NHP2-like protein 1 is a small eukaryotic RNA-binding protein. The site studied here comprised a helix bearing both acidic and hydrophobic side chains, the loop and strand that follow it, an N-terminal loop and the C-terminal helix. The binder was an antibody Fv, numbered sequentially along each chain. Nothing was measured in the laboratory: every structure and outcome was a computed prediction.

Target sequence: LPYPTTTTHTHAHRDVEQEVNPKAYPLADAQLSKTILDLVQQASNYKQLRKGANEATKTLNRGLAEFIVMAADAEPLEIILHLPLLCEDKNVPYVFVRSKQALGRACGVSRPVIATSVTIKEGSQLKPQIQSIQQAIERLLV

Starting Fv, the initial baseline: VH: EVQLVESGGGLVQPGGSLRLSCAASGFTIKDHRMSWVRQAPGKGLEWVATISLFYGITYYLDSVKGRFTISRDSSKNTLYLQMNSLRAEDTAVYYCAPVSVKGFEYWGQGTLVTVSS VL: DIQMTQSPSSLSASVGDRVTITCKASQNLNNLVAWYQQKPGKAPKTLIYLANKLHTGVPSRFSGSGSGTDFTLTISSLQPEDFATYFCLQALFFESTFGQGTKVEIK

## Design 1

With heavy Y55->F + heavy Y59->L + light N28->K + light L92->N included, the binder was predicted to fall far below the baseline. No reliable pose emerged. Heavy Y55 (CDR-H2) had rested against target P26, Y94, I137 and L141 and hydrogen-bonded to the Y94 backbone, while light L92 (CDR-L3) had covered target L81. Heavy Y59 and light N28 had made little contact, so the lost hydroxyl at 55 and hydrophobic contact at 92 were the likelier causes.

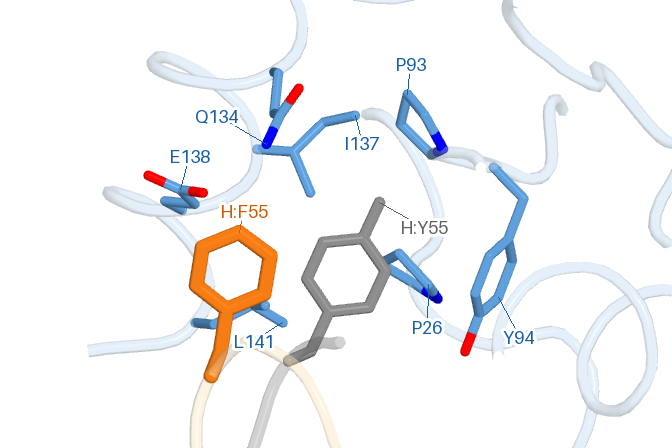
Heavy Y55->F overlaid on the baseline pose near target P26, Y94 and I137, with the old side chain gray, the new one orange and target residues blue. The close-ups each come from a single predicted structure, whose polar contacts are dashed; the discussion ignores those that don't recur across predictions.

## Design 2

Heavy L53->P + light F94->W made predicted binding much weaker. Heavy L53 (CDR-H2) had hydrogen-bonded to target E88 through its backbone, and light F94 (CDR-L3) had lain against target P84, L85 and E88. Proline has no amide hydrogen to donate and tryptophan needs more room, so either could explain the uncertain pose.

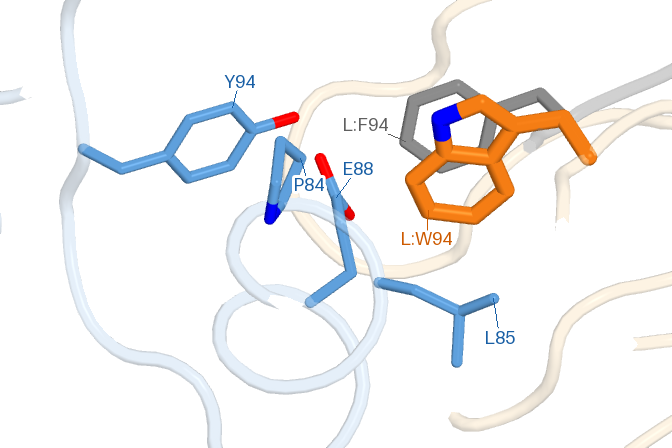
Light F94->W beside target P84, L85 and E88.

## Design 3

For heavy V101->T + light L32->Y + light L92->Y, modelled binding improved, and this became the baseline. Heavy T101 (CDR-H3) kept valine's contacts with target L85 and D89 and added a side-chain hydrogen bond to D89. Light Y92 left target L81 to hydrogen-bond with target H82 and the E78 backbone, while light Y32 (CDR-L1) still lay against H82. The new polar contacts plausibly outweighed the loss of light Q27's contact with target E78 and light F93's with target K23.

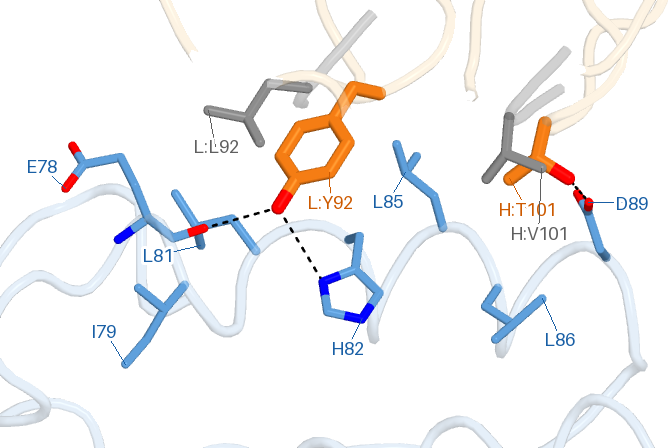
Light L92->Y and heavy V101->T with target E78, H82, L85 and D89.

## Design 4

The heavy S52->D + heavy Y55->K + light F93->D variant lost much of its predicted affinity and could not be placed reliably. Heavy S52 (CDR-H2) had sat near target E88, which would probably repel aspartate. The other substitutions put charges where heavy Y55 had covered a largely hydrophobic patch and light F93 (CDR-L3) had contacted target L81.

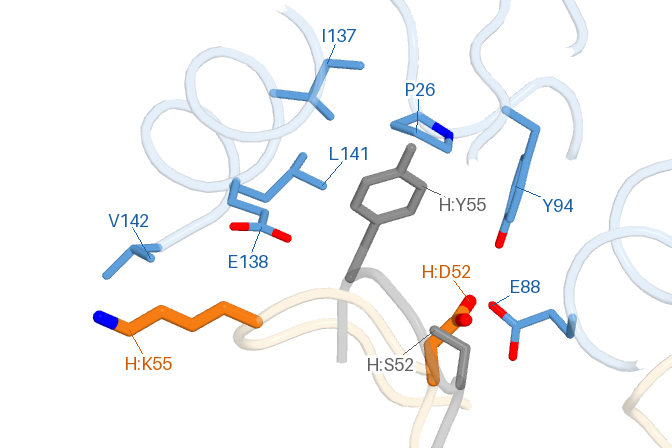
Heavy Y55->K and heavy S52->D overlaid on the baseline pose near target E88, Y94 and I137.

## Design 5

With heavy F54->Y + light Y92->F included, the binder was predicted to track the baseline closely, and it was not retained. Heavy Y54 (CDR-H2) kept the backbone bond to target E88 and its ring contacts with target V92, P93 and Q134, and gained hydrogen bonds to target N91. Light F92 lost the bonds to target E78 and H82 and settled on L81. The changes may have cancelled, or each may have mattered little.

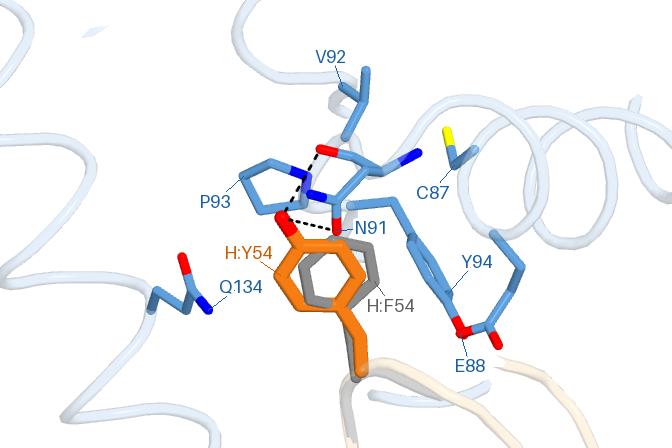
Heavy F54->Y beside target E88, N91, V92 and P93.

## Design 6

Heavy S52->Y + heavy L53->F + heavy F54->Y + light F93->Y sharply weakened predicted binding and left the pose unresolved. Heavy Y54 had been accommodated in design 5, which pointed toward the other substitutions. Rings at heavy 52 and 53 may have crowded the loop around target E88, and light Y93 added a polar group near target L81.

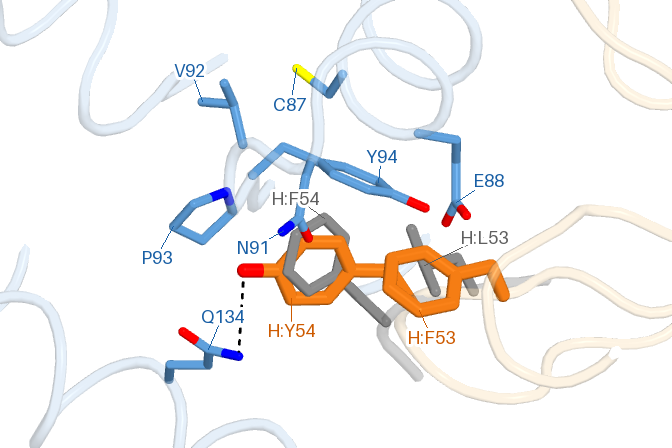
Heavy F54->Y and heavy L53->F near target E88, N91 and P93.

## Design 7

For heavy R33->H + heavy F54->T + heavy I57->W, modelled binding deteriorated greatly, with no dependable pose. Heavy R33 (CDR-H1) had lain on target L85 and formed a salt bridge with D89, which the shorter, mostly neutral histidine was unlikely to reproduce. Threonine removed the ring against target N91 through Y94, and tryptophan added bulk where heavy I57 (CDR-H2) had met target Y25.

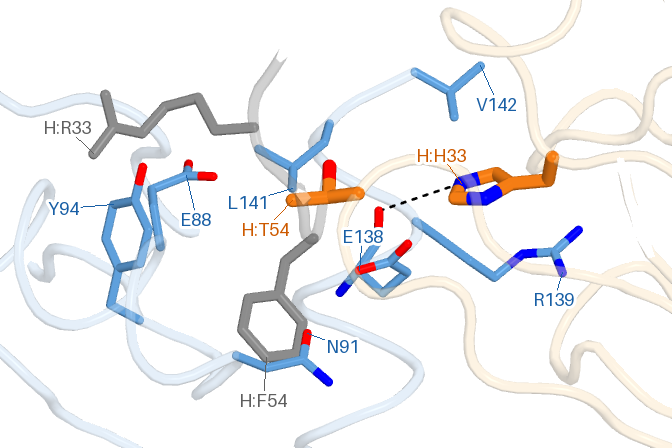
Heavy F54->T and heavy R33->H with target E88, N91 and Y94.

## Design 8

The heavy R33->Q + light Y92->H + light F93->W variant showed a large loss of predicted affinity and no settled pose. Glutamine lacked the charge to pair with target D89. Histidine may not have reached light Y92's partners, target E78 and H82, and tryptophan may have been too large beside target L81.

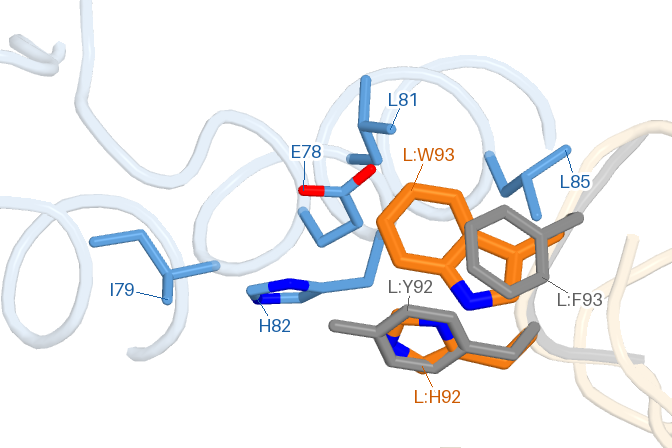
Light Y92->H and light F93->W overlaid on the baseline pose near target E78, L81 and H82.

## Design 9

With heavy S52->E + heavy F54->G + heavy Y55->E + heavy I57->L included, the binder was expected to underperform the baseline severely. Its placement was uncertain. CDR-H2 lost both rings that had covered the surface around target P93 and Y94, and gained acids near target E88 and E138. Lost packing and charge repulsion probably mattered more than the conservative change beside target Y25.

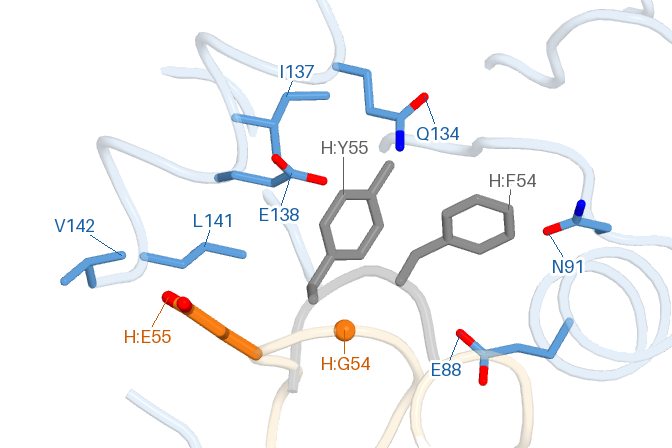
Heavy Y55->E and heavy F54->G overlaid on the baseline pose near target E88, I137 and E138.

## Design 10

Heavy R33->Y + heavy F54->I made computed binding far weaker, again without a reliable pose. Tyrosine could not replace the salt bridge to target D89. Isoleucine remained hydrophobic but lacked the flat face that had spanned target N91 through Y94. Their separate effects were unknown.

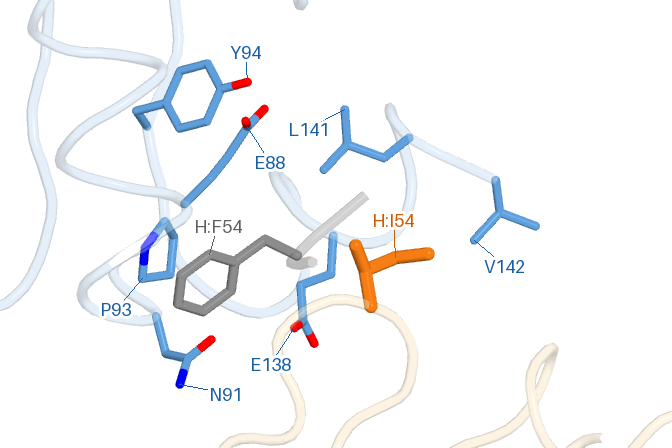
Heavy F54->I beside target E88, N91, P93 and Y94.

## Design 11

For heavy E105->K + light F93->V, modelled binding improved, and both substitutions were carried forward. Light V93 kept the contact with target L81 using a smaller side chain, and light Q27 regained target E78. Heavy 105 (CDR-H3) made no persistent contact as either residue. Its charge reversal may have suited the acidic site from a distance, but the contacts did not establish the cause.

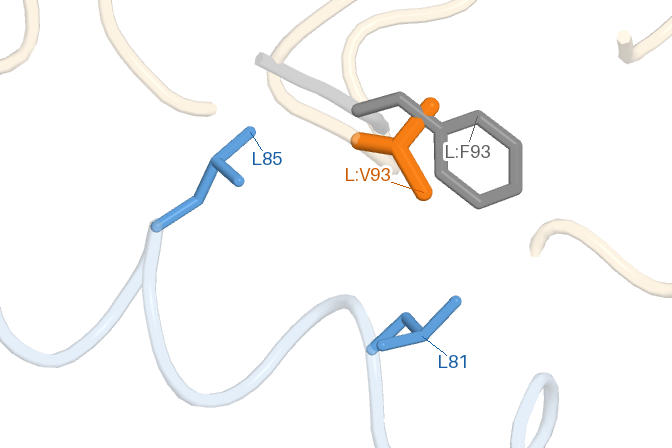
Light F93->V beside target L81 and L85.

## Design 12

The heavy F54->S + heavy I57->P + heavy S100->Y + light Y92->W variant lost predicted affinity by a wide margin and had no clear pose. It removed the ring beside target P93 and the hydroxyl facing target E78 and H82. Proline may also have distorted CDR-H2 near target Y25, and tyrosine may have overfilled the space where heavy S100 (CDR-H3) had grazed target D89.

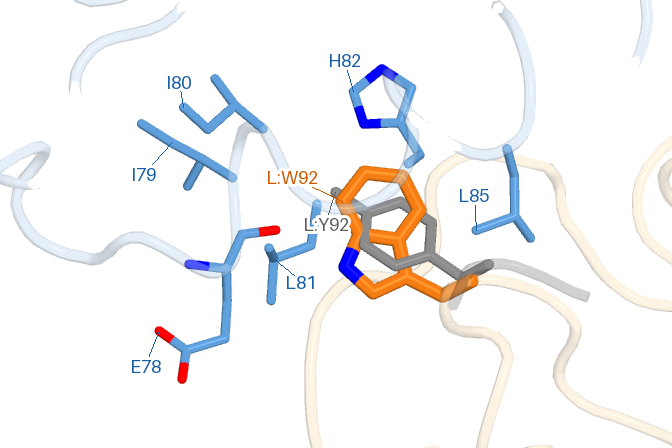
Light Y92->W overlaid on the baseline pose near target E78, L81 and H82.

## Design 13

With heavy F54->T + heavy S100->Y + heavy T101->R + light F94->R included, the binder was predicted to fall well short of the baseline. No pose was dependable. Although the site was acidic, the arginines replaced close-fitting residues: heavy T101 at target L85 and D89, and light F94 at target P84, L85 and E88. Added charge apparently could not offset these changes, the missing ring at heavy 54 and the bulk at heavy 100.

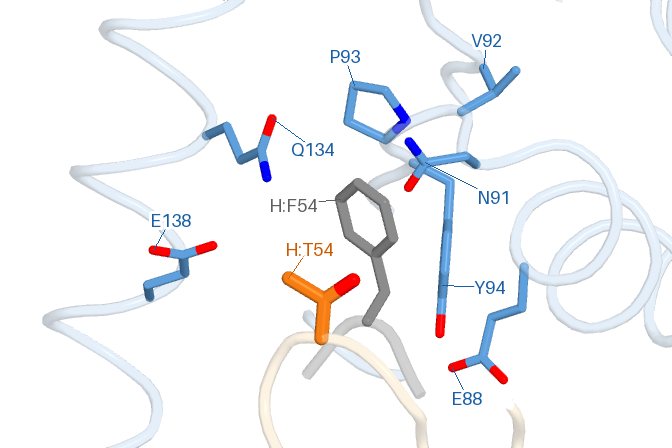
Heavy F54->T overlaid on the baseline pose near target N91, V92 and P93.

## Design 14

Light Y32->R + light Y92->Q + light F94->V greatly weakened predicted binding and left the pose in doubt. Light Y32 and Y92 had both lain against target H82, and light F94 against target P84 and L85. With the heavy chain unchanged, the result suggested that these rings collectively helped hold the target helix.

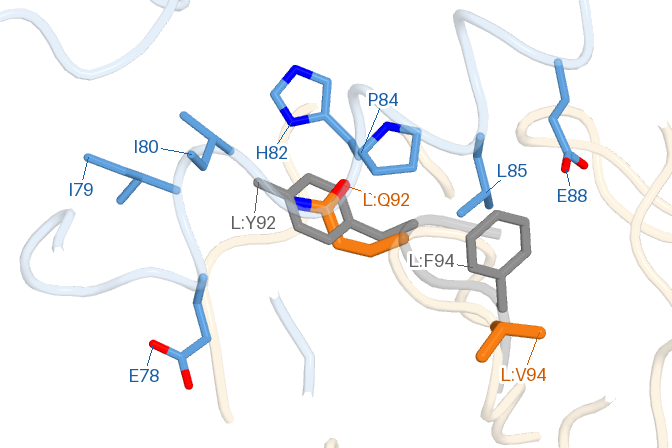
Light Y92->Q and light F94->V overlaid on the baseline pose near target H82, P84 and L85.

## Design 15

For heavy R33->F + heavy S52->Y + heavy Y55->I, modelled binding deteriorated steeply, and the binder could not be positioned reliably. In this baseline, heavy R33 had paired with target E88 and D89, heavy S52 had hydrogen-bonded to E88, and heavy Y55 had bonded to the target Y94 backbone. Phenylalanine and isoleucine could not supply those interactions, and tyrosine was probably too long to stand in for serine.

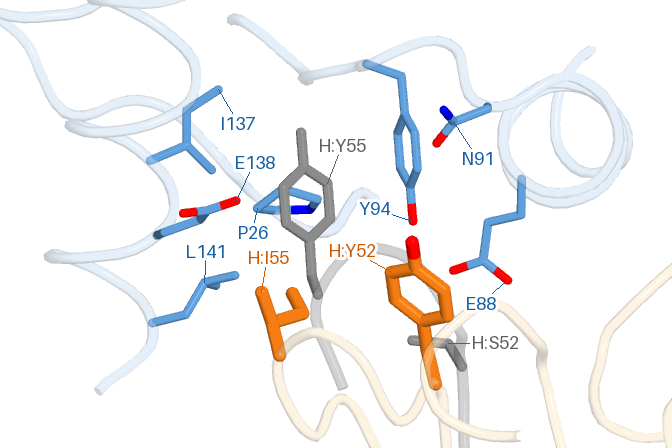
Heavy Y55->I and heavy S52->Y overlaid on the baseline pose near target E88, Y94 and I137.

## Design 16

The heavy I57->K + heavy S100->T + light N30->L + light A91->T variant gained predicted affinity and became the baseline. Heavy T100 and light L30 (CDR-L1) turned glancing contacts into packing against target D89 and H82, respectively. Heavy K57 still lay on target Y25, and light T91 (CDR-L3), like alanine, only brushed target L85. Closer packing was a plausible explanation, although no substitution was isolated.

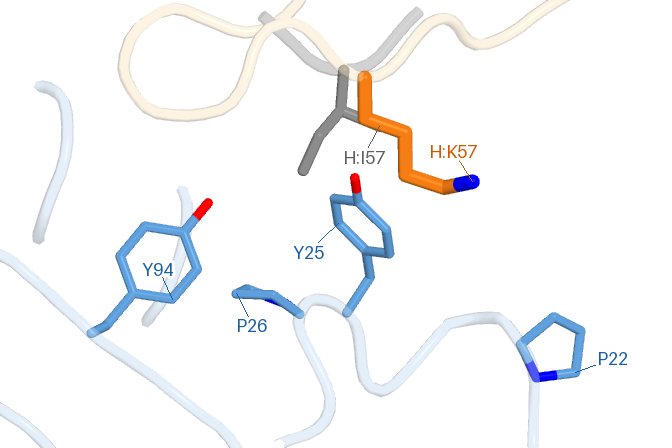
Heavy I57->K beside target Y25 and P26.

## Design 17

With heavy Y55->F + light T91->D included, the binder was predicted to underperform the baseline by a large margin. Heavy F55 stayed on its patch and also reached target Y25 and L140, but lost the hydrogen bond to the target Y94 backbone. Light D91 remained at the edge of target L85, where a partly buried charge could be costly. Design 1 also implicated the missing hydroxyl, but neither tested it alone.

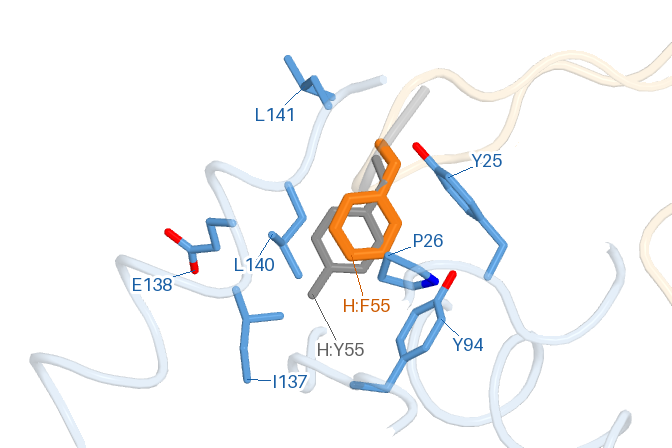
Heavy Y55->F among target Y25, P26, Y94, I137, L140 and L141.

## Final design and target preferences

Design 16 was the best overall, combining its own substitutions with those of designs 3 and 11. Its interface was modelled with confidence, and its predicted binding far exceeded that of the starting Fv.

Final Fv: VH: EVQLVESGGGLVQPGGSLRLSCAASGFTIKDHRMSWVRQAPGKGLEWVATISLFYGKTYYLDSVKGRFTISRDSSKNTLYLQMNSLRAEDTAVYYCAPVTTKGFKYWGQGTLVTVSS VL: DIQMTQSPSSLSASVGDRVTITCKASQNLLNYVAWYQQKPGKAPKTLIYLANKLHTGVPSRFSGSGSGTDFTLTISSLQPEDFATYFCLQTYVFESTFGQGTKVEIK

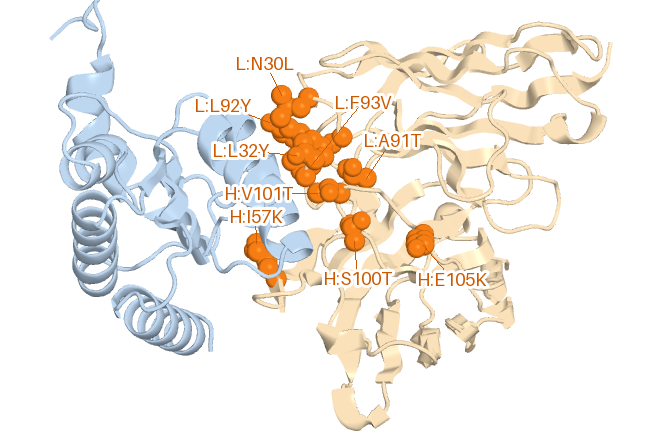
The final complex, with the target pale blue, the binder pale orange and side chains that differ from the start as orange spheres.

At target E88 and D89, the predictions favored arginine at heavy 33, serine and leucine at heavy 52 and 53, and compact threonines at heavy 100 and 101. Toward the adjoining loop, strand and C-terminal helix, they favored phenylalanine or possibly tyrosine at heavy 54, and tyrosine at heavy 55 to combine packing with a bond to the target Y94 backbone. Heavy 57 accepted isoleucine or lysine against target Y25.

On the light chain, the predictions favored leucine at 30 and tyrosines at 32 and 92 around target H82, valine at 93 against target L81, and phenylalanine at 94 against target P84 and L85. They disfavored designs that replaced heavy R33 or Y55, removed the ring at heavy 54, put acids or bulky residues at heavy 52, or introduced charge beside target L81 and L85. Because substitutions were always tested together, these preferences remained inferences from combinations.